Recognition of a fungal kinase domain protein by a helical minibinder

The target is a fungal-type protein kinase domain-containing protein from Sanghuangporus baumii, possibly just one domain of it: MAIDLLEKETPLHRERFDWESFFYVICWTGTHYSNGVEIKTNALKTWDTDDDGTLSEVKQSVLFGVSRPNLRIRFTDFYKPLISSWIDDMQSMFLAADQARKKFVHAKAANPEEDTLGFYETLGGHVTWDKVWKILKN

The starting design is an 87-residue minibinder: MSEIYYALIYFAKQLAKYAKKNGVDELIKNFEDLYKYASKNGLYTMARLVGFMYVLMERLSKLDFSKIDIDKMTLEEFAELIEKVLQ

Here is the predicted structure of the unmutated complex.
Amino acid sequence: MAIDLLEKETPLHRERFDWESFFYVICWTGTHYSNGVEIKTNALKTWDTDDDGTLSEVKQSVLFGVSRPNLRIRFTDFYKPLISSWIDDMQSMFLAADQARKKFVHAKAANPEEDTLGFYETLGGHVTWDKVWKILKN
Amino acid sequence: MSEIYYALIYFAKQLAKYAKKNGVDELIKNFEDLYKYASKNGLYTMARLVGFMYVLMERLSKLDFSKIDIDKMTLEEFAELIEKVLQ
Repeated sequence: MAIDLLEKETPLHRERFDWESFFYVICWTGTHYSNGVEIKTNALKTWDTDDDGTLSEVKQSVLFGVSRPNLRIRFTDFYKPLISSWIDDMQSMFLAADQARKKFVHAKAANPEEDTLGFYETLGGHVTWDKVWKILKN
Repeated sequence: MSEIYYALIYFAKQLAKYAKKNGVDELIKNFEDLYKYASKNGLYTMARLVGFMYVLMERLSKLDFSKIDIDKMTLEEFAELIEKVLQ
């Protein structure tokens, strides 16, 4: 089954990449075809780029909302009650994660010998299954 | 099962309410188009997740919604249902 195959073929993921992609997928779905308008962006080519503590400016624009009022306006009446409630809480999660990343980068520069392995996997625990599940089931 | 796939199944459960009212064709096209976009642009993590959603939508197309109350199913019950549809 494709589910089992995908799971077995991708054993090494940064957890936050999965949740960032999940967020985009729900936004695409909530906005994309209910008005016959296809969302076009050339901005996502670096989405899977491993940046060891940096989000690309493109991901930040999508995640933190320079373009986000347009996404909310484009959610259809049907999808709004199904998934649009997740958007604000997931944005808040990613914003908190970016703030933690900035602090980490600043602290690392001041104390480069400090052991900080694993921070980038979840951005200090801000982008995790536990956080996402709390949002989804709310 | 990895937590991301559990989240995708939960998303599919919400989309099943759409599919019950409107059929699944728009959802299948939605994920086909997103898969093509993600693949063309080298967004391999996204393409993997979208491929999984596509499979889930095709499984939804085979359900008899007159016999199923999605709102009363737990996530685990829904996951078992959708996993068994093609087997």

The site is largely helical and rich in aromatic side chains. The binder's first helix lies along target W19, F22, W86, W129 and W133, its second meets target W28, T29 and Y33, and its third covers target S21, Y24 and V25. Every structure and binding effect described here is a prediction made by computer, with nothing measured. Each mutant is built on the template, the best design up to that point, and compared with it. Edits always refer to binder residues.

The first mutant, Y5V/Y6L/F11R/N30S, ranks far worse than the starting design. No reliable binding pose emerges, so only the old contacts offer clues. Binder F11 lies among target F22, I26, I83 and W86, where the charge of arginine would probably be costly to bury. The mutant also replaces binder Y6, which rests on target W129, and binder N30, which hydrogen-bonds to target W28 and T29.

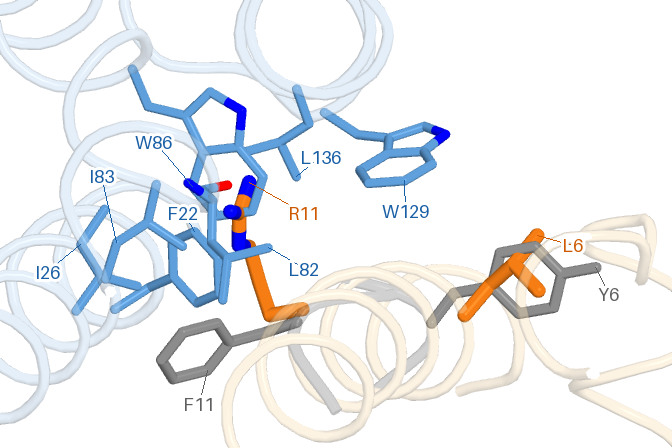
F11R and Y6L, laid onto the template's pose near target F22, I26, W86 and W129, with old side chains gray, new ones orange and target residues blue. Each close-up shows one of several predicted models, with close polar atoms joined by dashes; the description keeps to bonds found in a majority of the models.

For E3W/Y5D/K17R, predicted binding is greatly reduced, again without a dependable pose. In the template, binder E3 touches target W129 and binder K17 touches target L82, while binder Y5 has no lasting partner. Tryptophan may be too bulky, or aspartate may weaken the helix, but the contacts cannot decide.

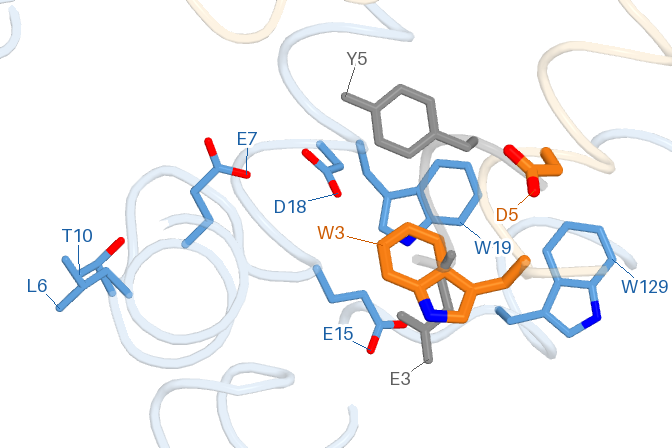
E3W and Y5D, with target L6, E15, W19 and W129.

N30Q/A38F/N41K/M46E improves predicted binding and becomes the template. The pose shifts. Binder Q30 hydrogen-bonds to target Y79, giving up the asparagine's bonds to target W28 and T29. Binder F38 lies against target Y24, V25 and W28, where alanine made no steady contact. Binder K41 forms salt bridges with target D48 and D50, and binder E46 adds a hydrogen bond to target S21 and a salt bridge to target K59, neither open to methionine. Added nonpolar surface and matched charges could both contribute, and no edit can be credited alone.

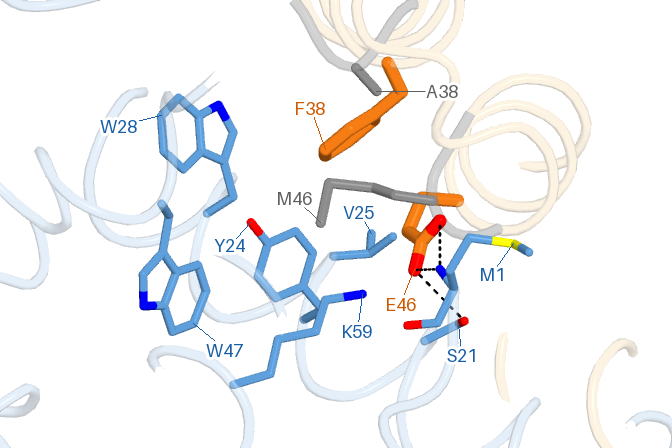
M46E and A38F, with target S21, Y24, V25, W28 and K59.

With Y10M/Y18M/L75F, predicted binding is essentially unchanged, and the template stays. Binder M10 keeps target W86 and W133 but loses the tyrosine's contacts with target L136 and K137. Binder M18 trades a hydrogen bond to the backbone of target F78 for packing on target Y79 and L82, and binder F75 meets target W133 as leucine did. Neither tyrosine's hydroxyl appears essential.

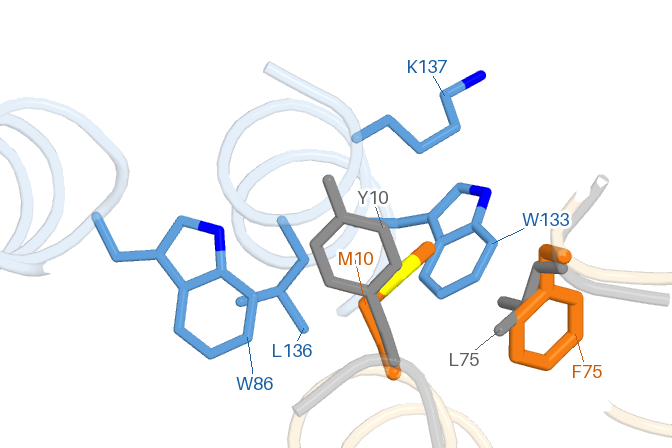
Y10M and L75F, with target W86, W133, L136 and K137.

L8H/Y10R/E26R/Q30D is far inferior by the score. New hydrogen bonds do form, from binder R26 to target N35 and from binder D30 to the backbone of target G36. However, binder H8 brings a polar ring against target F22, and binder R10 leaves target W86 and L136, placing its charge by target W129 and W133. Polar groups on this greasy face may cost more than the new bonds repay.

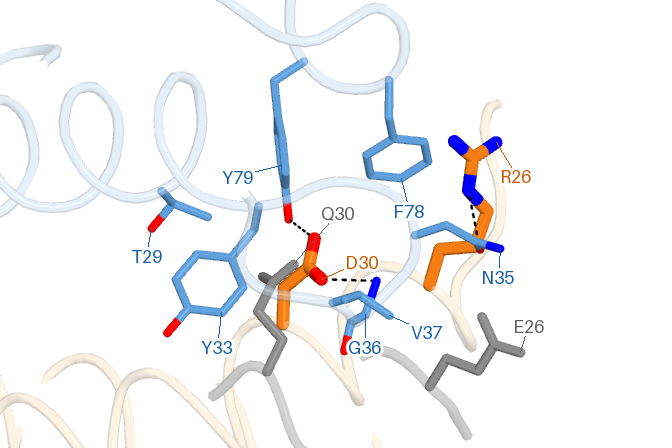
Q30D and E26R, with target Y33, N35, G36, F78 and Y79.

The predicted effect of Y10W/F11Y/L15R/E46L is strongly negative, and the model finds no trustworthy pose. Binder L15 sits among target F78, Y79 and L82, an unpromising place for a charge. Leucine at binder position 46 cannot reproduce the polar bonds to target S21 and K59, and the enlarged aromatics at 10 and 11 may crowd target W86. Any of these could be responsible.

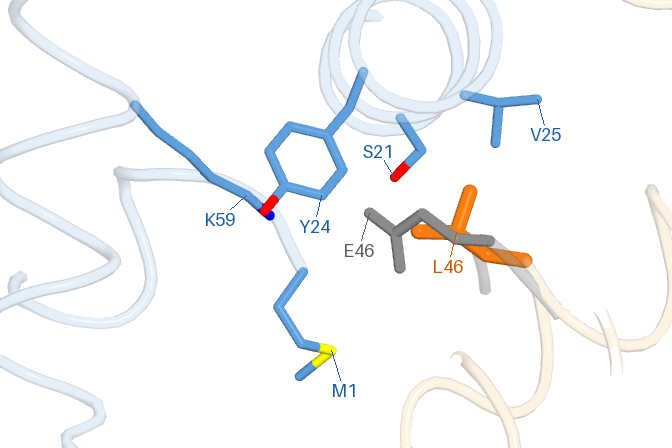
E46L, laid onto the template's pose, with target S21, Y24, V25 and K59.

A7Y/Q30M/L34E/Y37F also ranks far worse. Binder Y7 reaches beyond the alanine's partners, target W19 and F22, to target W129, W133 and L136, but binder Y10 loses target W133, suggesting that the ring displaces its neighbor. Binder M30 and F37 give up hydrogen bonds to target Y79 and D48, respectively, and binder E34 puts a charge where leucine packed on target T29 and Y33.

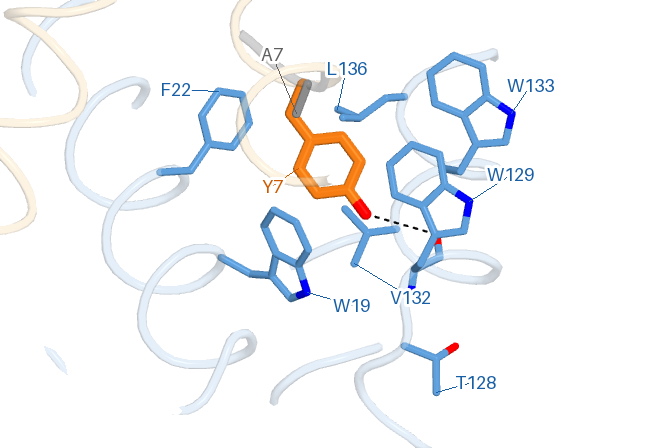
A7Y, with target W19, F22, W129, W133 and L136.

M1H/E26L/Y37K/L49N ranks level with the template and is not kept. Binder positions 1 and 26 have little contact before or after. Binder K37 exchanges the tyrosine's contacts with target W28 and D48 for a salt bridge to target E38, while binder N49 only grazes target S21, F22 and V25, which leucine covered. Either that packing matters little or the other edits offset its loss.

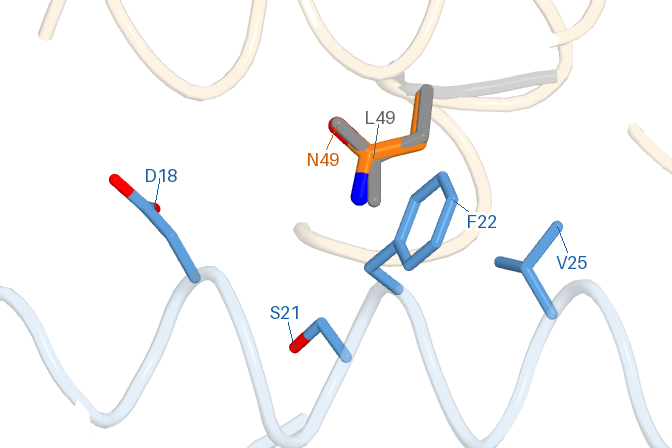
L49N, with target S21, F22 and V25.

M1P/Y10A/Y18L/E26P makes no appreciable difference to predicted binding. Binder A10 still touches target W86 and L136, and binder L18 lies across target F78, Y79, P81 and L82. Both prolines fall where the binder hardly meets the target. A large ring seems dispensable at binder position 10, and a nonpolar chain appears sufficient at 18.

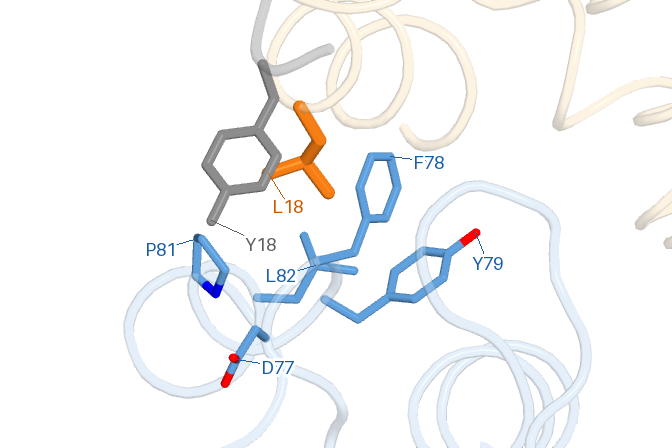
Y18L, with target F78, Y79, P81 and L82.

I4M/Y10A/Y18L likewise leaves predicted binding about where it was, so the template stands. Binder A10 and L18 repeat the contacts just described. Binder M4 occupies the isoleucine's place against target D18, W19 and F22, consistent with a spot that accepts aliphatic chains of similar size.

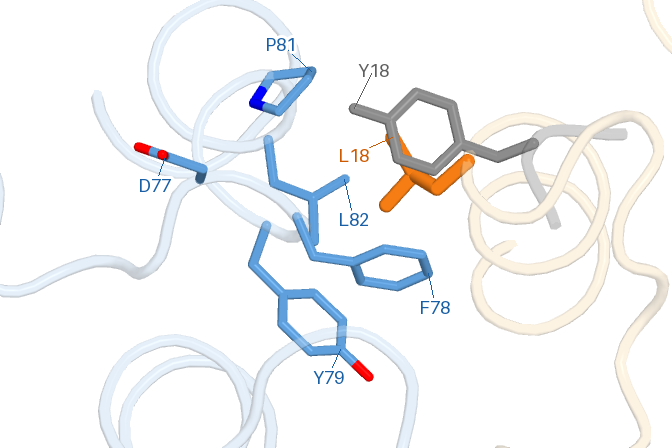
Y18L, with target D77, F78, Y79, P81 and L82.

The predicted effect of E3P/Y6D/L75I is neutral. Binder P3 keeps target W19 and W129 while removing the glutamate's negative charge from beside target E15. Binder D6 still touches target W129, but binder I75 no longer holds target W133. Relief of repulsion may balance weaker packing, or all three effects may be small.

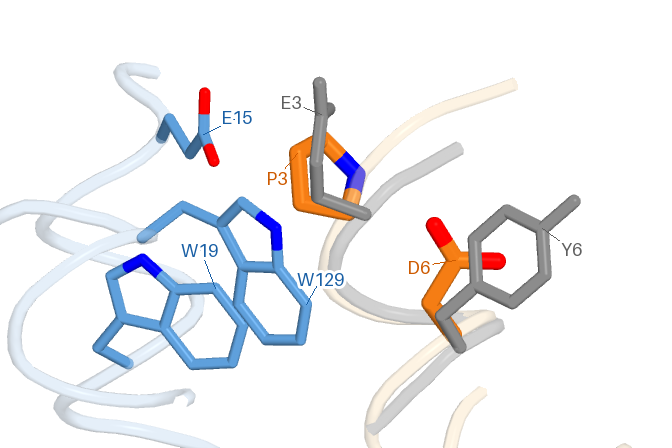
E3P and Y6D, with target E15, W19 and W129.

E3M/A7W/L34V/V50N reduces predicted binding. Binder M3 turns toward target V127, T128 and W129. Binder W7 extends to target W86, M90 and L136, while binder Y10 loses target W133 and binder Q14 loses target W86. As with tyrosine, bulk at position 7 seems to come at its neighbors' expense. Binder V34 also loses target T29, and binder N50 makes only a glancing contact with target V25, on which valine packed.

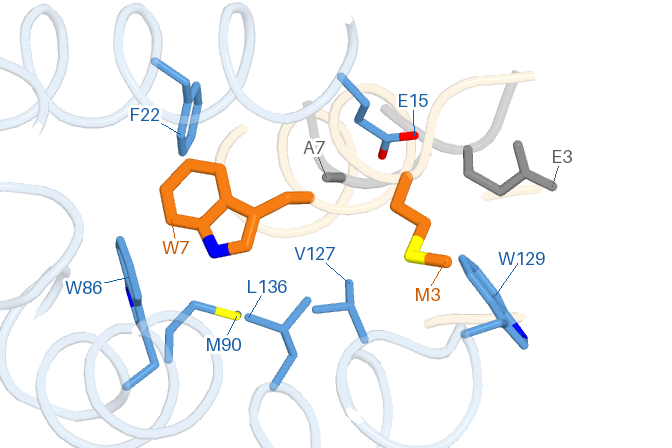
A7W and E3M, with target E15, F22, W86, M90, W129 and L136.

E3R/Y37M/L43M is superior by the score and becomes the template, joining the edits adopted earlier. Binder R3 forms a salt bridge with target E15, where glutamate faced a like charge, and retains the packing on target W19 and W129. Binder M37 keeps target W28 without the hydrogen bond to target D48, and binder M43 moves from target Y24 to W47 and K59. The charge reversal is an attractive explanation, though it is not tested alone.

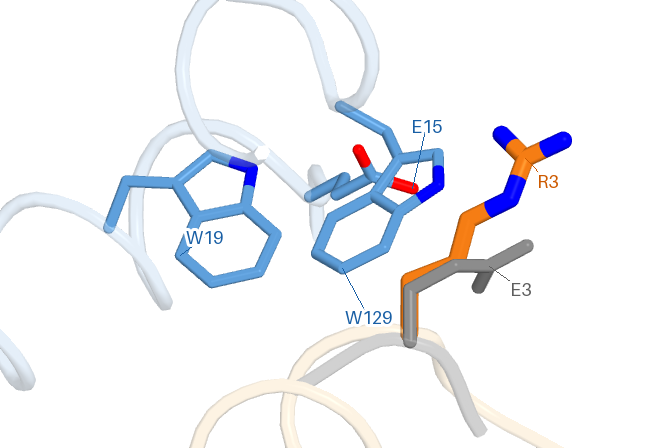
E3R, with target E15, W19 and W129.

R3E/K41N/E46M, which restores three starting residues, ranks worse. Binder positions 3 and 41 lose their salt bridges to target E15 and D48, respectively. Binder M46 still packs on target Y24 and V25 but cannot make the glutamate's hydrogen bond to target S21. The result supports these polar pairings as a group, without ordering them.

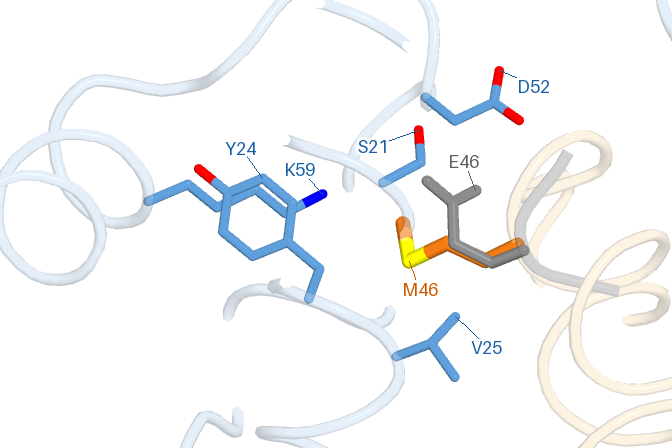
E46M, with target S21, Y24, V25 and K59.

With R3M/I4S/K41L/Q87Y, predicted binding is reduced. The salt bridges to target E15 and D48 disappear again, and binder M3 retains only target W129. Binder S4, small and polar, loses the isoleucine's contacts with target D18 and F22. Binder position 87 stays clear of the target, so the loss probably arises from the other edits.

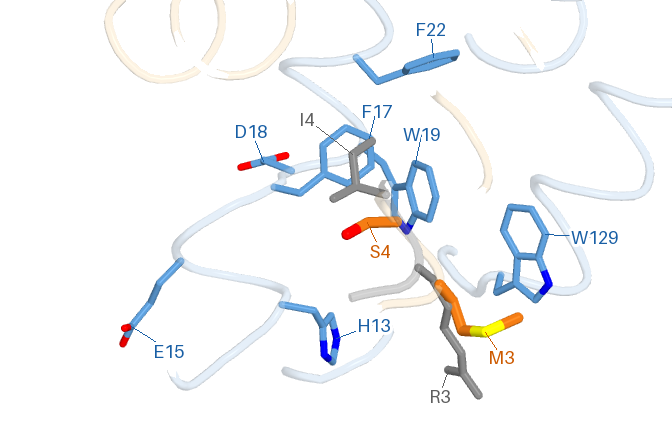
I4S and R3M, with target E15, D18, W19, F22 and W129.

I4F/A19L/F31W is inferior by the score. Binder F4 keeps target D18 and W19 but loses F22, and binder R3 slips off target W19. Binder L19 touches target F78 as alanine did, and binder W31 gains target T29, yet binder F11 and L15 lose target Y79 and F78, respectively. The larger side chains may keep the first helix from seating closely.

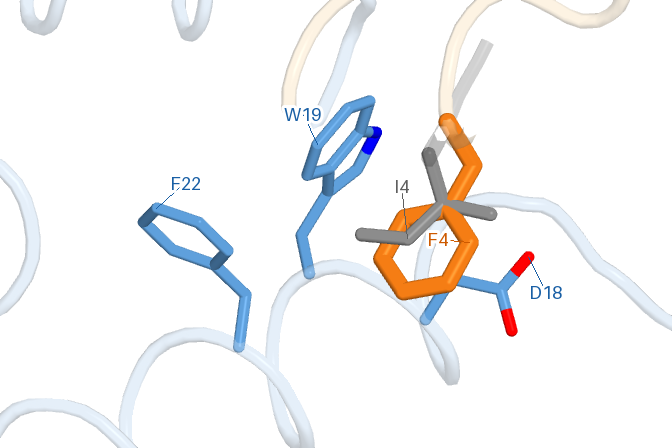
I4F, with target D18, W19 and F22.

For Y5F/F11I/Q30G, the predicted effect is strongly negative. Binder F5 loses the tyrosine's contact with target L6. Binder I11 touches target F22 and W86 but misses I26 and Y79, and binder G30 has no side chain to bond with target Y79. Binder Y10 and Q14 also leave target W86. Weakening both contacts to target Y79 is a plausible cause, and glycine may additionally loosen the second helix.

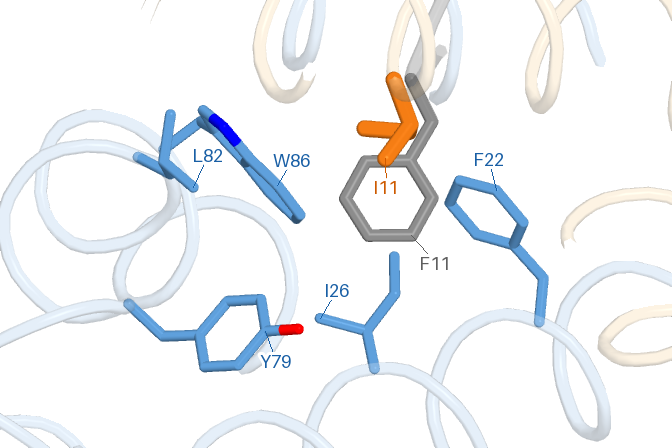
F11I, with target F22, I26, Y79, L82 and W86.

The best design overall is the template carrying E3R/N30Q/Y37M/A38F/N41K/L43M/M46E. It ranks far better than the start, and its interface is predicted with confidence: MSRIYYALIYFAKQLAKYAKKNGVDELIKQFEDLYKMFSKKGMYTEARLVGFMYVLMERLSKLDFSKIDIDKMTLEEFAELIEKVLQ

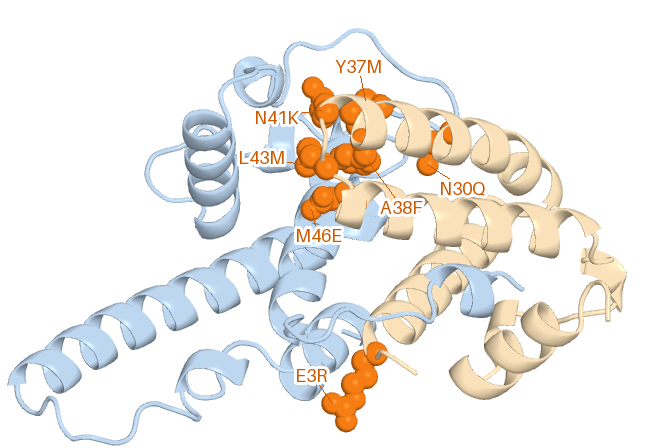
The final complex, with the target pale blue, the binder pale orange and side chains that differ from the start as orange spheres.

The predictions favor a nonpolar first helix fitted to the target's aromatic face, although every preference is inferred from combined edits. At binder position 4 they favor isoleucine or methionine against target W19 and F22, with a small alanine at 7 and leucines at 8 and 15. Phenylalanine is favored at 11, against target I26, Y79 and W86, and every mutant replacing it ranks far worse. The same holds for mutants replacing tyrosine 5, though its sparse contacts do not explain why. On the second helix, the favored residues are glutamine at 30 for target Y79, leucine at 34 for target T29 and Y33, and phenylalanine at 38 for target V25 and W28. Methionines at 37 and 43 accompany them, against target W28 and W47, respectively.

Around this packing, the predictions favor complementary polar groups: binder R3 for target E15, binder K41 for target D48 and binder E46 for target S21. Binder positions 1, 10, 18, 26 and 75 tolerate several uncharged replacements. The changes to avoid are large rings at 4 and 7, polar or charged groups at 8, 11, 15 and 34, and removal of the favored polar pairings. Extra contacts alone appear to be a poor guide, since a larger side chain can gain partners while its neighbors lose theirs.